# Substitutions in a nanobody designed against a DUF4258 protein

The target was a DUF4258 domain-containing protein from Planctomycetota, and the sequence used may represent one domain of it.

Target sequence: MATRDEVVGFLSLFKGCLMLERYDVRDREKNRQALIDLDIAPQERREVLLGLEPEDYVAGPKPDDTDHTKDVWEFGTSLEGTEVYVKLRVVKDPNKSTVYRALVWSFHPAEYPMDYPLRGGGS

Starting nanobody (VHH): QVQLVETGGGLVQAGGSLRLSCAASGRTFSFFDMAWFRQAPGTEREFVALIDPFDVTNYADSVKGRFVISRDNDKNMAYLQMNSLKSEDTAIYYCGATYFLLGKILRKPSDYKYWGQGTQVTVSS

The two are predicted to dock like this:
Amino acid sequence: MATRDEVVGFLSLFKGCLMLERYDVRDREKNRQALIDLDIAPQERREVLLGLEPEDYVAGPKPDDTDHTKDVWEFGTSLEGTEVYVKLRVVKDPNKSTVYRALVWSFHPAEYPMDYPLRGGGS
Amino acid sequence: QVQLVETGGGLVQAGGSLRLSCAASGRTFSFFDMAWFRQAPGTEREFVALIDPFDVTNYADSVKGRFVISRDNDKNMAYLQMNSLKSEDTAIYYCGATYFLLGKILRKPSDYKYWGQGTQVTVSS
Repeated sequence: MATRDEVVGFLSLFKGCLMLERYDVRDREKNRQALIDLDIAPQERREVLLGLEPEDYVAGPKPDDTDHTKDVWEFGTSLEGTEVYVKLRVVKDPNKSTVYRALVWSFHPAEYPMDYPLRGGGS
Repeated sequence: QVQLVETGGGLVQAGGSLRLSCAASGRTFSFFDMAWFRQAPGTEREFVALIDPFDVTNYADSVKGRFVISRDNDKNMAYLQMNSLKSEDTAIYYCGATYFLLGKILRKPSDYKYWGQGTQVTVSS
């Protein structure tokens, strides 16, 4: 489980990647279907991601369920009453350490309830 | 949780060069702004240089063109190359680290959460 400061640091780096247009959304059916189910365009997804706060943190860094060599960060947010599950990575370009990319591993309606360990720690 | 250790200080003649190194522990180095500050006796810590996770740098006016900050994320290291040293550069140099904040330039000592113990740089004439 990450500290609040670690979550702030991760989100700042992730959002930096989004602002520089250095990001990809993993090409998978659940991510594609989510835009339809949530009735949003890809640009709206970007704005939702830019709006993530430390209180939206769920878990991580932790090994991804499908590739245990890759750490993921999990968040949840609310979009018009629907809880949305978000799974993110920030990776370095293997050729140059100064190029970071954000990877949106999952962005879709939550399939299970999520816990938000940083909520209730206002301020 | 995060430890910072400075090395590379010493005695050098005016006009000379030194390279300071800062080794960081932990898994979050790539998230940090890394900075150097310095403190002469009877003064407050003064900003010298910073480098963010995207290699964007910022320098105090007094060192621009003489000092170069860099980082190596694979080794968890930050560096300060100090050239054309002057007697007024004499100070304890501290490495600082804090989490990067998008859109912020973190130049104050109070911005930094983690600190090393410092390394003495003495410039003789």

The site centred on a helical stretch of the target from D5 to L20, bordered by strand residues W73, K92 and Y100 and loop residues including P61 and T98. Numbering is sequential along each chain, rather than following an antibody scheme. All structures and binding outcomes here were computed, not measured. Each variant was built on, and compared with, the best design at that point, called the current lead.

## K113Y

Binder K113, in CDR3, formed a salt bridge with target D5. With tyrosine in its place, predicted affinity was lower. The new ring made no lasting contact with the target, and losing the charge pair probably explained the drop.

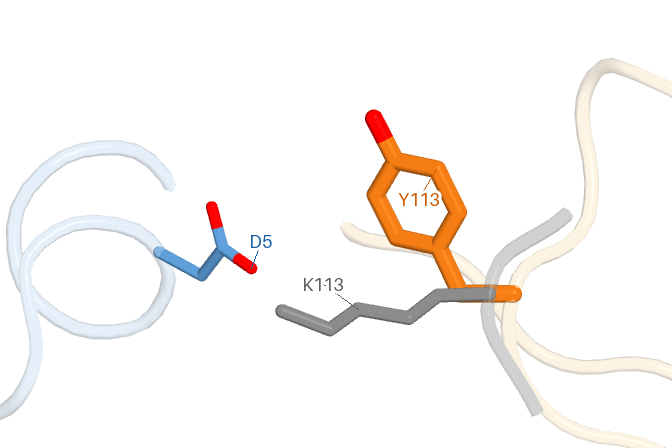
K113Y beside target D5, with the old side chain in gray, the new one in orange and target residues in blue. Here and below, any dashes link polar atoms that lie close in one sampled model; the description keeps to bonds found in a majority of the models.

## F32D/D33N/V56I

Binder F32 and D33 in CDR1 and V56 in CDR2 had no consistent contact with the target. Changing them together was predicted to destabilize the complex severely, and no reliable binding pose emerged. Direct contacts did not explain this, though the residues may have supported the shape of the loops.

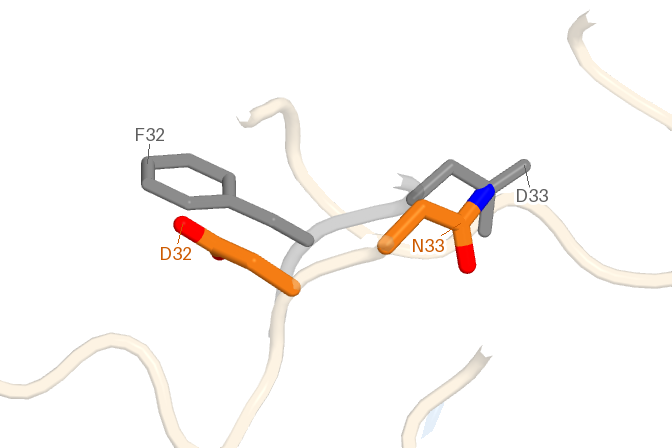
F32D and D33N, with no target residue near enough to be drawn.

## F54W/F100L/L102Y

Binder F54, in CDR2, lay against target L13, G16, C17 and L20. In CDR3, F100 touched target S12 and made a backbone hydrogen bond to it, while L102 covered target K15 and G16. Predicted affinity was much lower, and the nanobody could not be placed with confidence. Larger rings at 54 and 102 may have crowded the helix, but neither was tested alone.

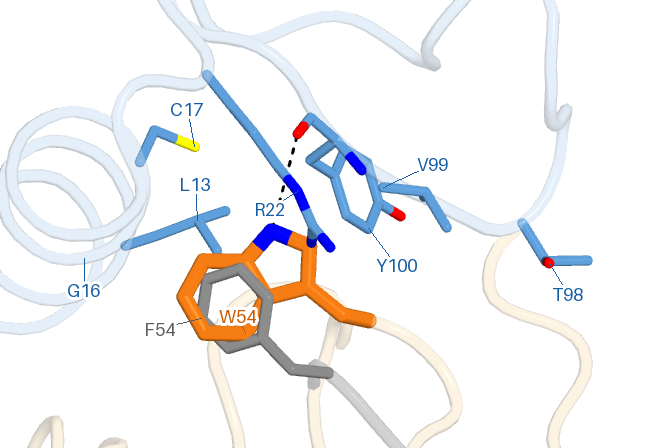
F54W among target residues including L13, G16, C17 and Y100.

## F31Y/P53D/D55S

Binder F31, in CDR1, sat against target G9, F10, L13 and W73. In CDR2, P53 touched target L13 and D55 touched target T98. The variant was predicted to be strongly destabilizing and had no dependable pose. A hydroxyl and a carboxylate beside the nonpolar L13 patch could have been costly to bury, although the effects could not be separated.

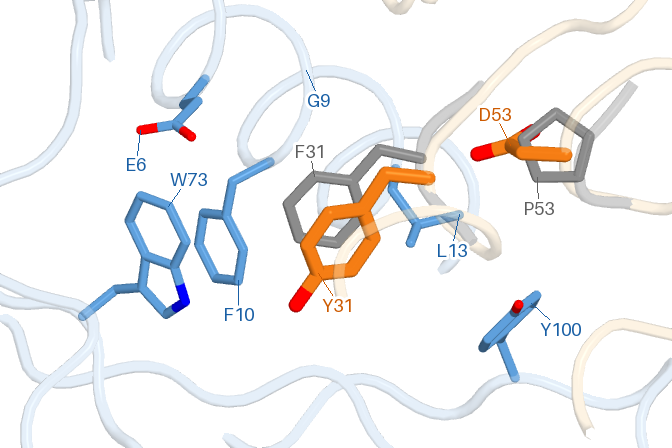
F31Y and P53D laid onto the earlier design's pose, near target G9, F10, L13, W73 and Y100.

## F31L

Here leucine alone replaced the binder ring that met target G9, F10, L13 and W73. Predicted affinity fell. L31 only grazed target E6, G9, F10 and L13 and did not reach W73, while binder L102 gained contact with target S12. Glycine leaves an open space on a helix surface, which the smaller leucine probably filled less well at G9. The starting design remained the current lead.

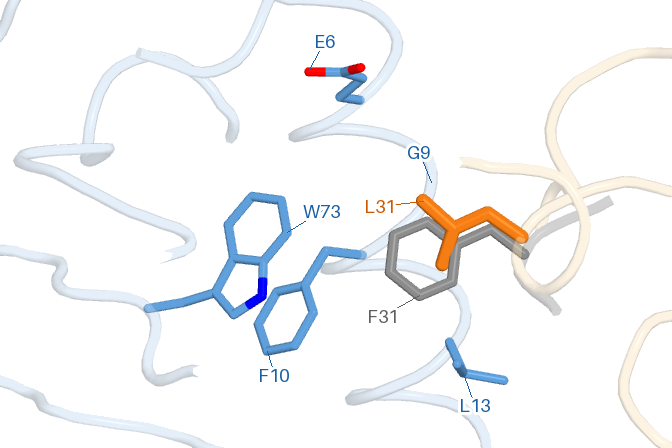
F31L facing target E6, G9, F10, L13 and W73.

## T28F

Binder T28, in CDR1, rested against target E6. Phenylalanine here was predicted to stabilize the complex greatly, and the variant became the current lead.

F28 kept the E6 contact and extended to target P61 and W73, likely burying ring surfaces that threonine was too short to reach. Elsewhere, binder P53 and N73 gained backbone hydrogen bonds to target Y100 and K92 respectively, and binder R71 met target T98. Binder R27 lost its salt bridge with target E6 and its hold on P61, a cost that was apparently outweighed.

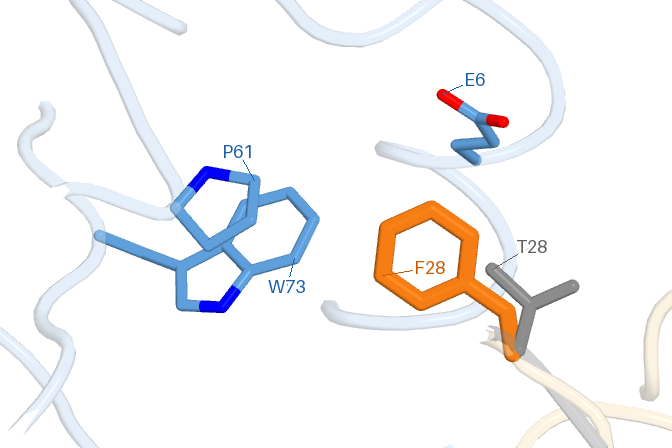
T28F with target E6, P61 and W73.

## S30D

In the current lead, binder S30 in CDR1 only brushed target L13, K92 and Y100. Aspartate left predicted affinity essentially unchanged and was not adopted. D30 formed a salt bridge with target K92 and lay against target Y100, hydrogen bonding to it. However, binder P53 lost its interactions with that tyrosine, and binder D55 lost a hydrogen bond to target T98. Gains and losses seemed to cancel.

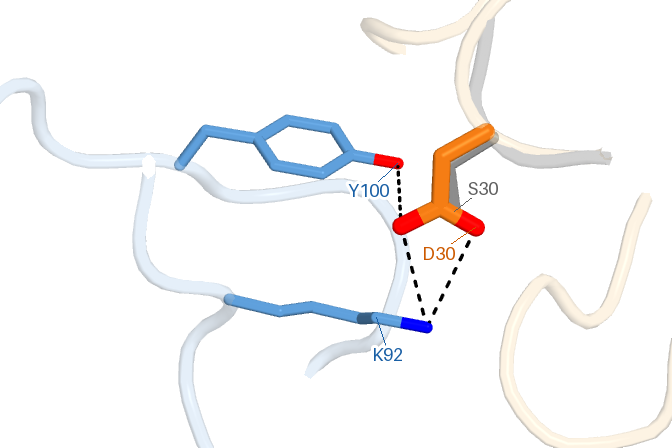
S30D next to target K92 and Y100.

## F31L revisited

Leucine was tried again, now alongside binder F28, where F31 still touched target G9, F10, L13 and W73. The substitution was predicted to destabilize the complex and was not kept. L31 contacted the helix residues but missed W73. Binder F100 gained target L13, while binder P53 and F54 came away from target Y100. As before, the smaller side chain probably fitted less completely.

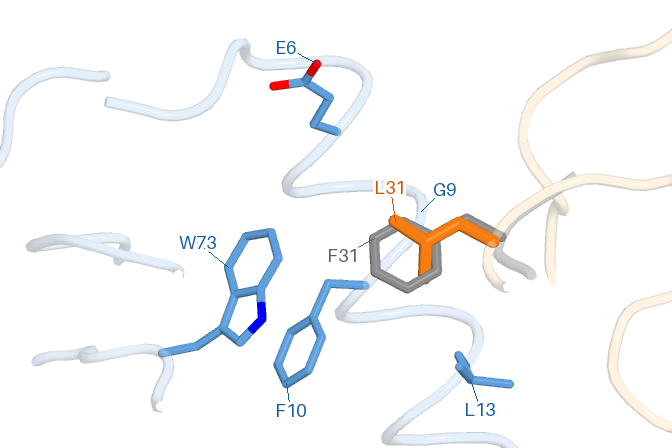
F31L near target E6, G9, F10, L13 and W73.

## S30D/F31L/D55G

This variant combined the two preceding substitutions with removal of the binder D55 side chain, which had formed a salt bridge with target K96 and a hydrogen bond with target T98. Predicted affinity was higher, and all three were carried forward into the current lead.

D30 again engaged target K92 and Y100, L31 covered target G9, F10 and L13, and G55 only skimmed target T98. Binder F100 gained target L13, and binder P53 lost target Y100. Neither S30D nor F31L had helped alone, and the contacts did not explain the gain. Glycine may have let CDR2 relax around the other changes, but D55G was never tested separately.

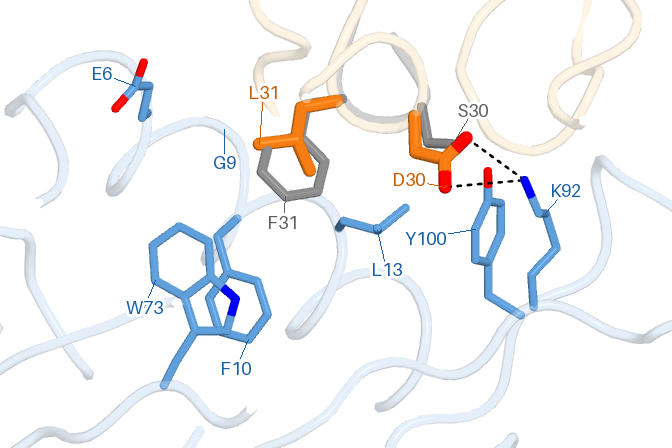
S30D and F31L with target residues including G9, F10, L13, K92 and Y100.

## L31D/Y99L/K113M

Binder L31 covered target G9, F10 and L13, binder Y99 in CDR3 lay along target D5, E6 and G9, and binder K113 paired with D5. Predicted affinity dropped steeply, with no trustworthy pose. Placing a charge on a nonpolar patch, removing a ring and giving up a salt bridge could each have contributed.

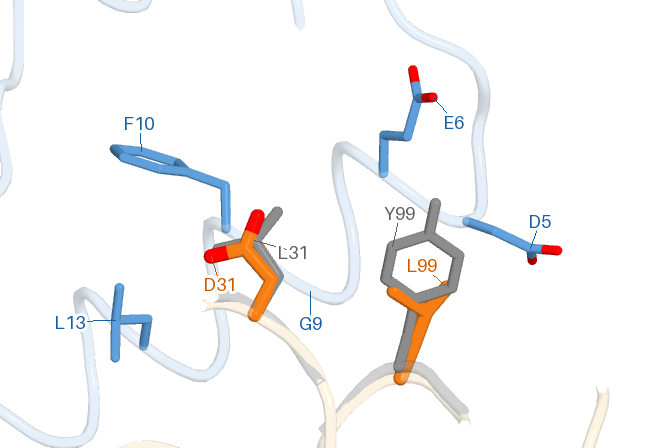
L31D and Y99L laid onto the earlier design's pose, by target D5, E6, G9, F10 and L13.

## F28T/F32D/L102F

Binder F28 touched target E6, P61 and W73, while F32 had no regular partner on the target. Binder L102 spanned target S12, K15, G16 and M19, with a backbone hydrogen bond to S12. The combination was predicted to destabilize the complex heavily, and its placement was uncertain. Undoing T28F was a likely contributor, although F32D had also appeared in an earlier variant that lost its pose.

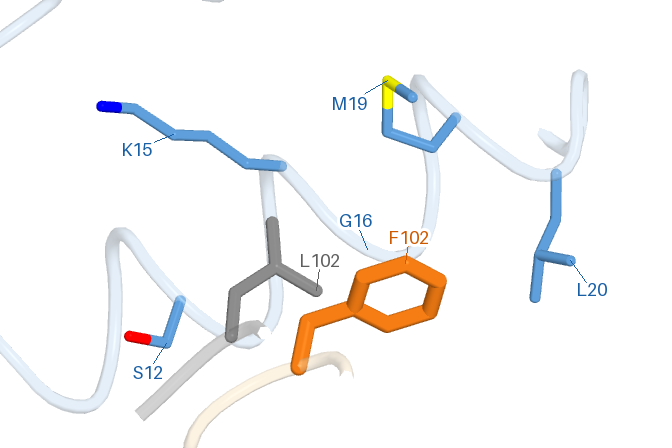
L102F near target S12, K15, G16, M19 and L20.

## L31V/F100Y/L101W

Binder L31 met target G9, F10 and L13, binder F100 met target S12 and L13, and binder L101 lightly touched target V8 and S12. Predicted affinity was far lower. The new tyrosine kept the contacts of F100 and W101 settled against target V8, but V31 reached only G9. Poorer coverage of F10 and L13 was a plausible cause, though the added bulk in CDR3 could not be ruled out.

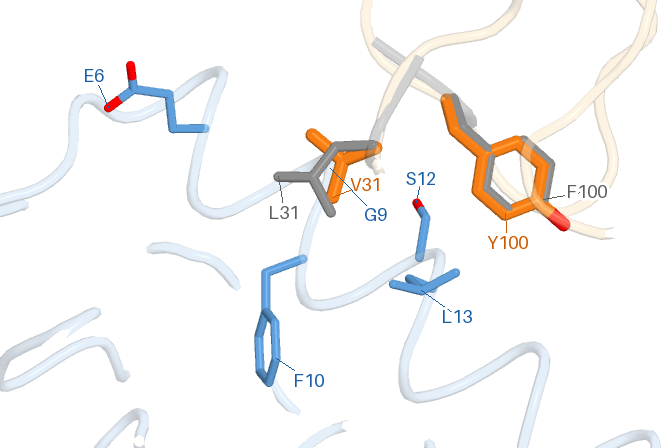
L31V and F100Y along target E6, G9, F10, S12 and L13.

## F100L

Binder F100 lay over target S12 and L13, with a backbone hydrogen bond to S12. Leucine made no appreciable difference to predicted affinity, and the current lead stood. L100 preserved these interactions, although binder L102 lost target G16. The position apparently did not need a ring, which also suggested that F100L was not the main problem in F54W/F100L/L102Y.

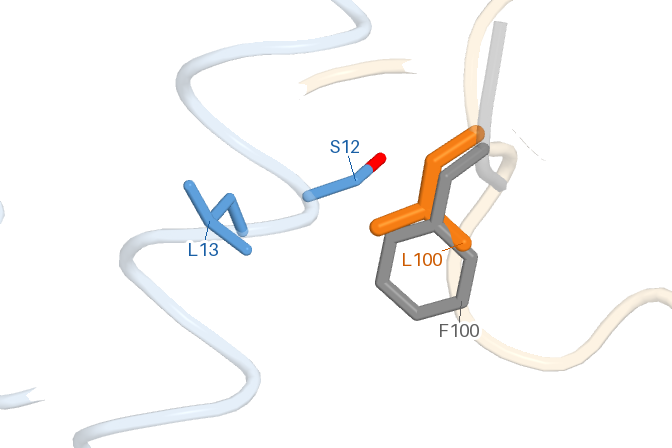
F100L beside target S12 and L13.

## R27N/Y99M/F100G

Binder R27, in CDR1, made only glancing contact with target P61 and D71. Binder Y99 covered target D5, E6 and G9, and binder F100 covered target S12 and L13. A large destabilization was predicted, and no convincing pose was found. Removing adjacent rings may have stripped too much surface from the helix, and glycine may have loosened CDR3.

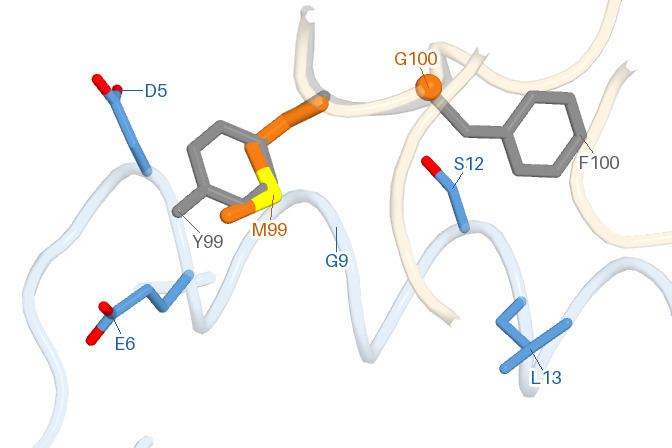
Y99M and F100G with target D5, E6, G9, S12 and L13.

## F28L/Y99N/L102F

Binder F28 reached target E6, P61 and W73, binder Y99 lay along target D5, E6 and G9, and binder L102 spanned target S12, K15, G16 and M19. Predicted affinity was much lower.

L28 kept the same partners, but N99 touched only D5, and F102 lost K15 and the backbone hydrogen bond to S12. Binder R27 regained its salt bridge with target E6, and binder L31 picked up target E6 and W73. These gains apparently could not offset the weaker CDR3 contacts, though no single substitution could be blamed.

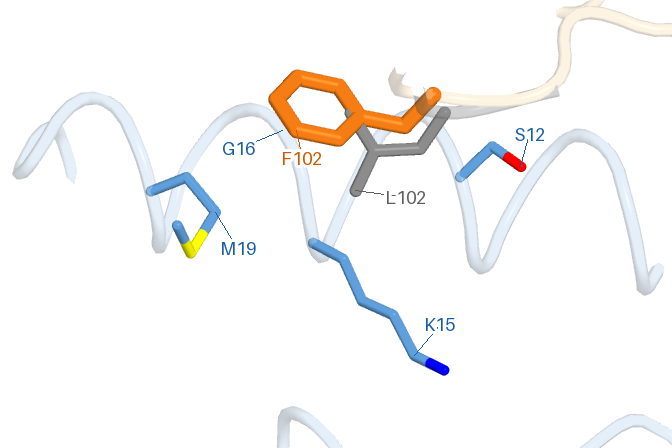
L102F against target S12, K15, G16 and M19.

## Final design

The best design overall carried T28F/S30D/F31L/D55G. Its predicted affinity was far higher than that of the starting nanobody, and its interface was modelled with confidence.

Final sequence: QVQLVETGGGLVQAGGSLRLSCAASGRFFDLFDMAWFRQAPGTEREFVALIDPFGVTNYADSVKGRFVISRDNDKNMAYLQMNSLKSEDTAIYYCGATYFLLGKILRKPSDYKYWGQGTQVTVSS

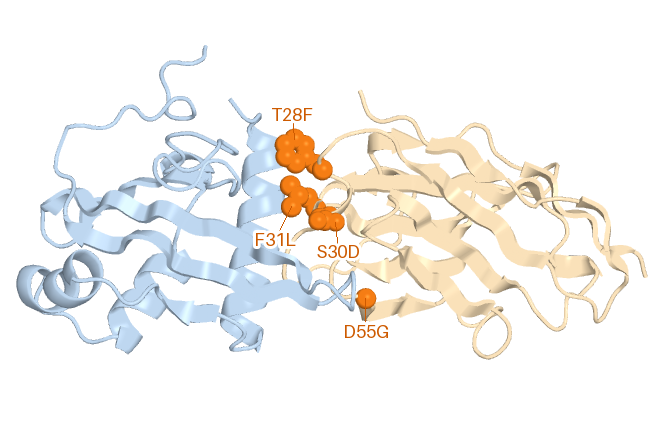
The whole final complex, with the target in pale blue, the binder in pale orange and side chains that differ from the start as orange spheres.

## What the predictions favored

The predictions favored broad, largely nonpolar coverage of the target helix and its neighbours. The clearest gain came from phenylalanine at binder 28, reaching target P61 and W73. Binder 31 suited a sizeable hydrophobic side chain over target G9, F10 and L13, with phenylalanine preferred in single comparisons and leucine favored only together with D30 and G55. Binder 100 accepted phenylalanine or leucine. Binder F54, Y99 and L102 covered much of the remaining helix; every variant changing them fared far worse, though always with other substitutions present.

Polar partners were favored at the edges. Binder K113 paired with target D5, and binder D30 and D74 with target K92, while framework N73 hydrogen bonded to target K92, S97 and Y100. An added salt bridge did not by itself guarantee higher predicted affinity.

The predictions argued against removing the positive charge at binder 113. More tentatively, they disfavored polar or small side chains at binder 31, a charge at 53, loss of the ring at 99, bulkier residues at 54 and 102, and aspartate at 32, even though that position lay outside the interface.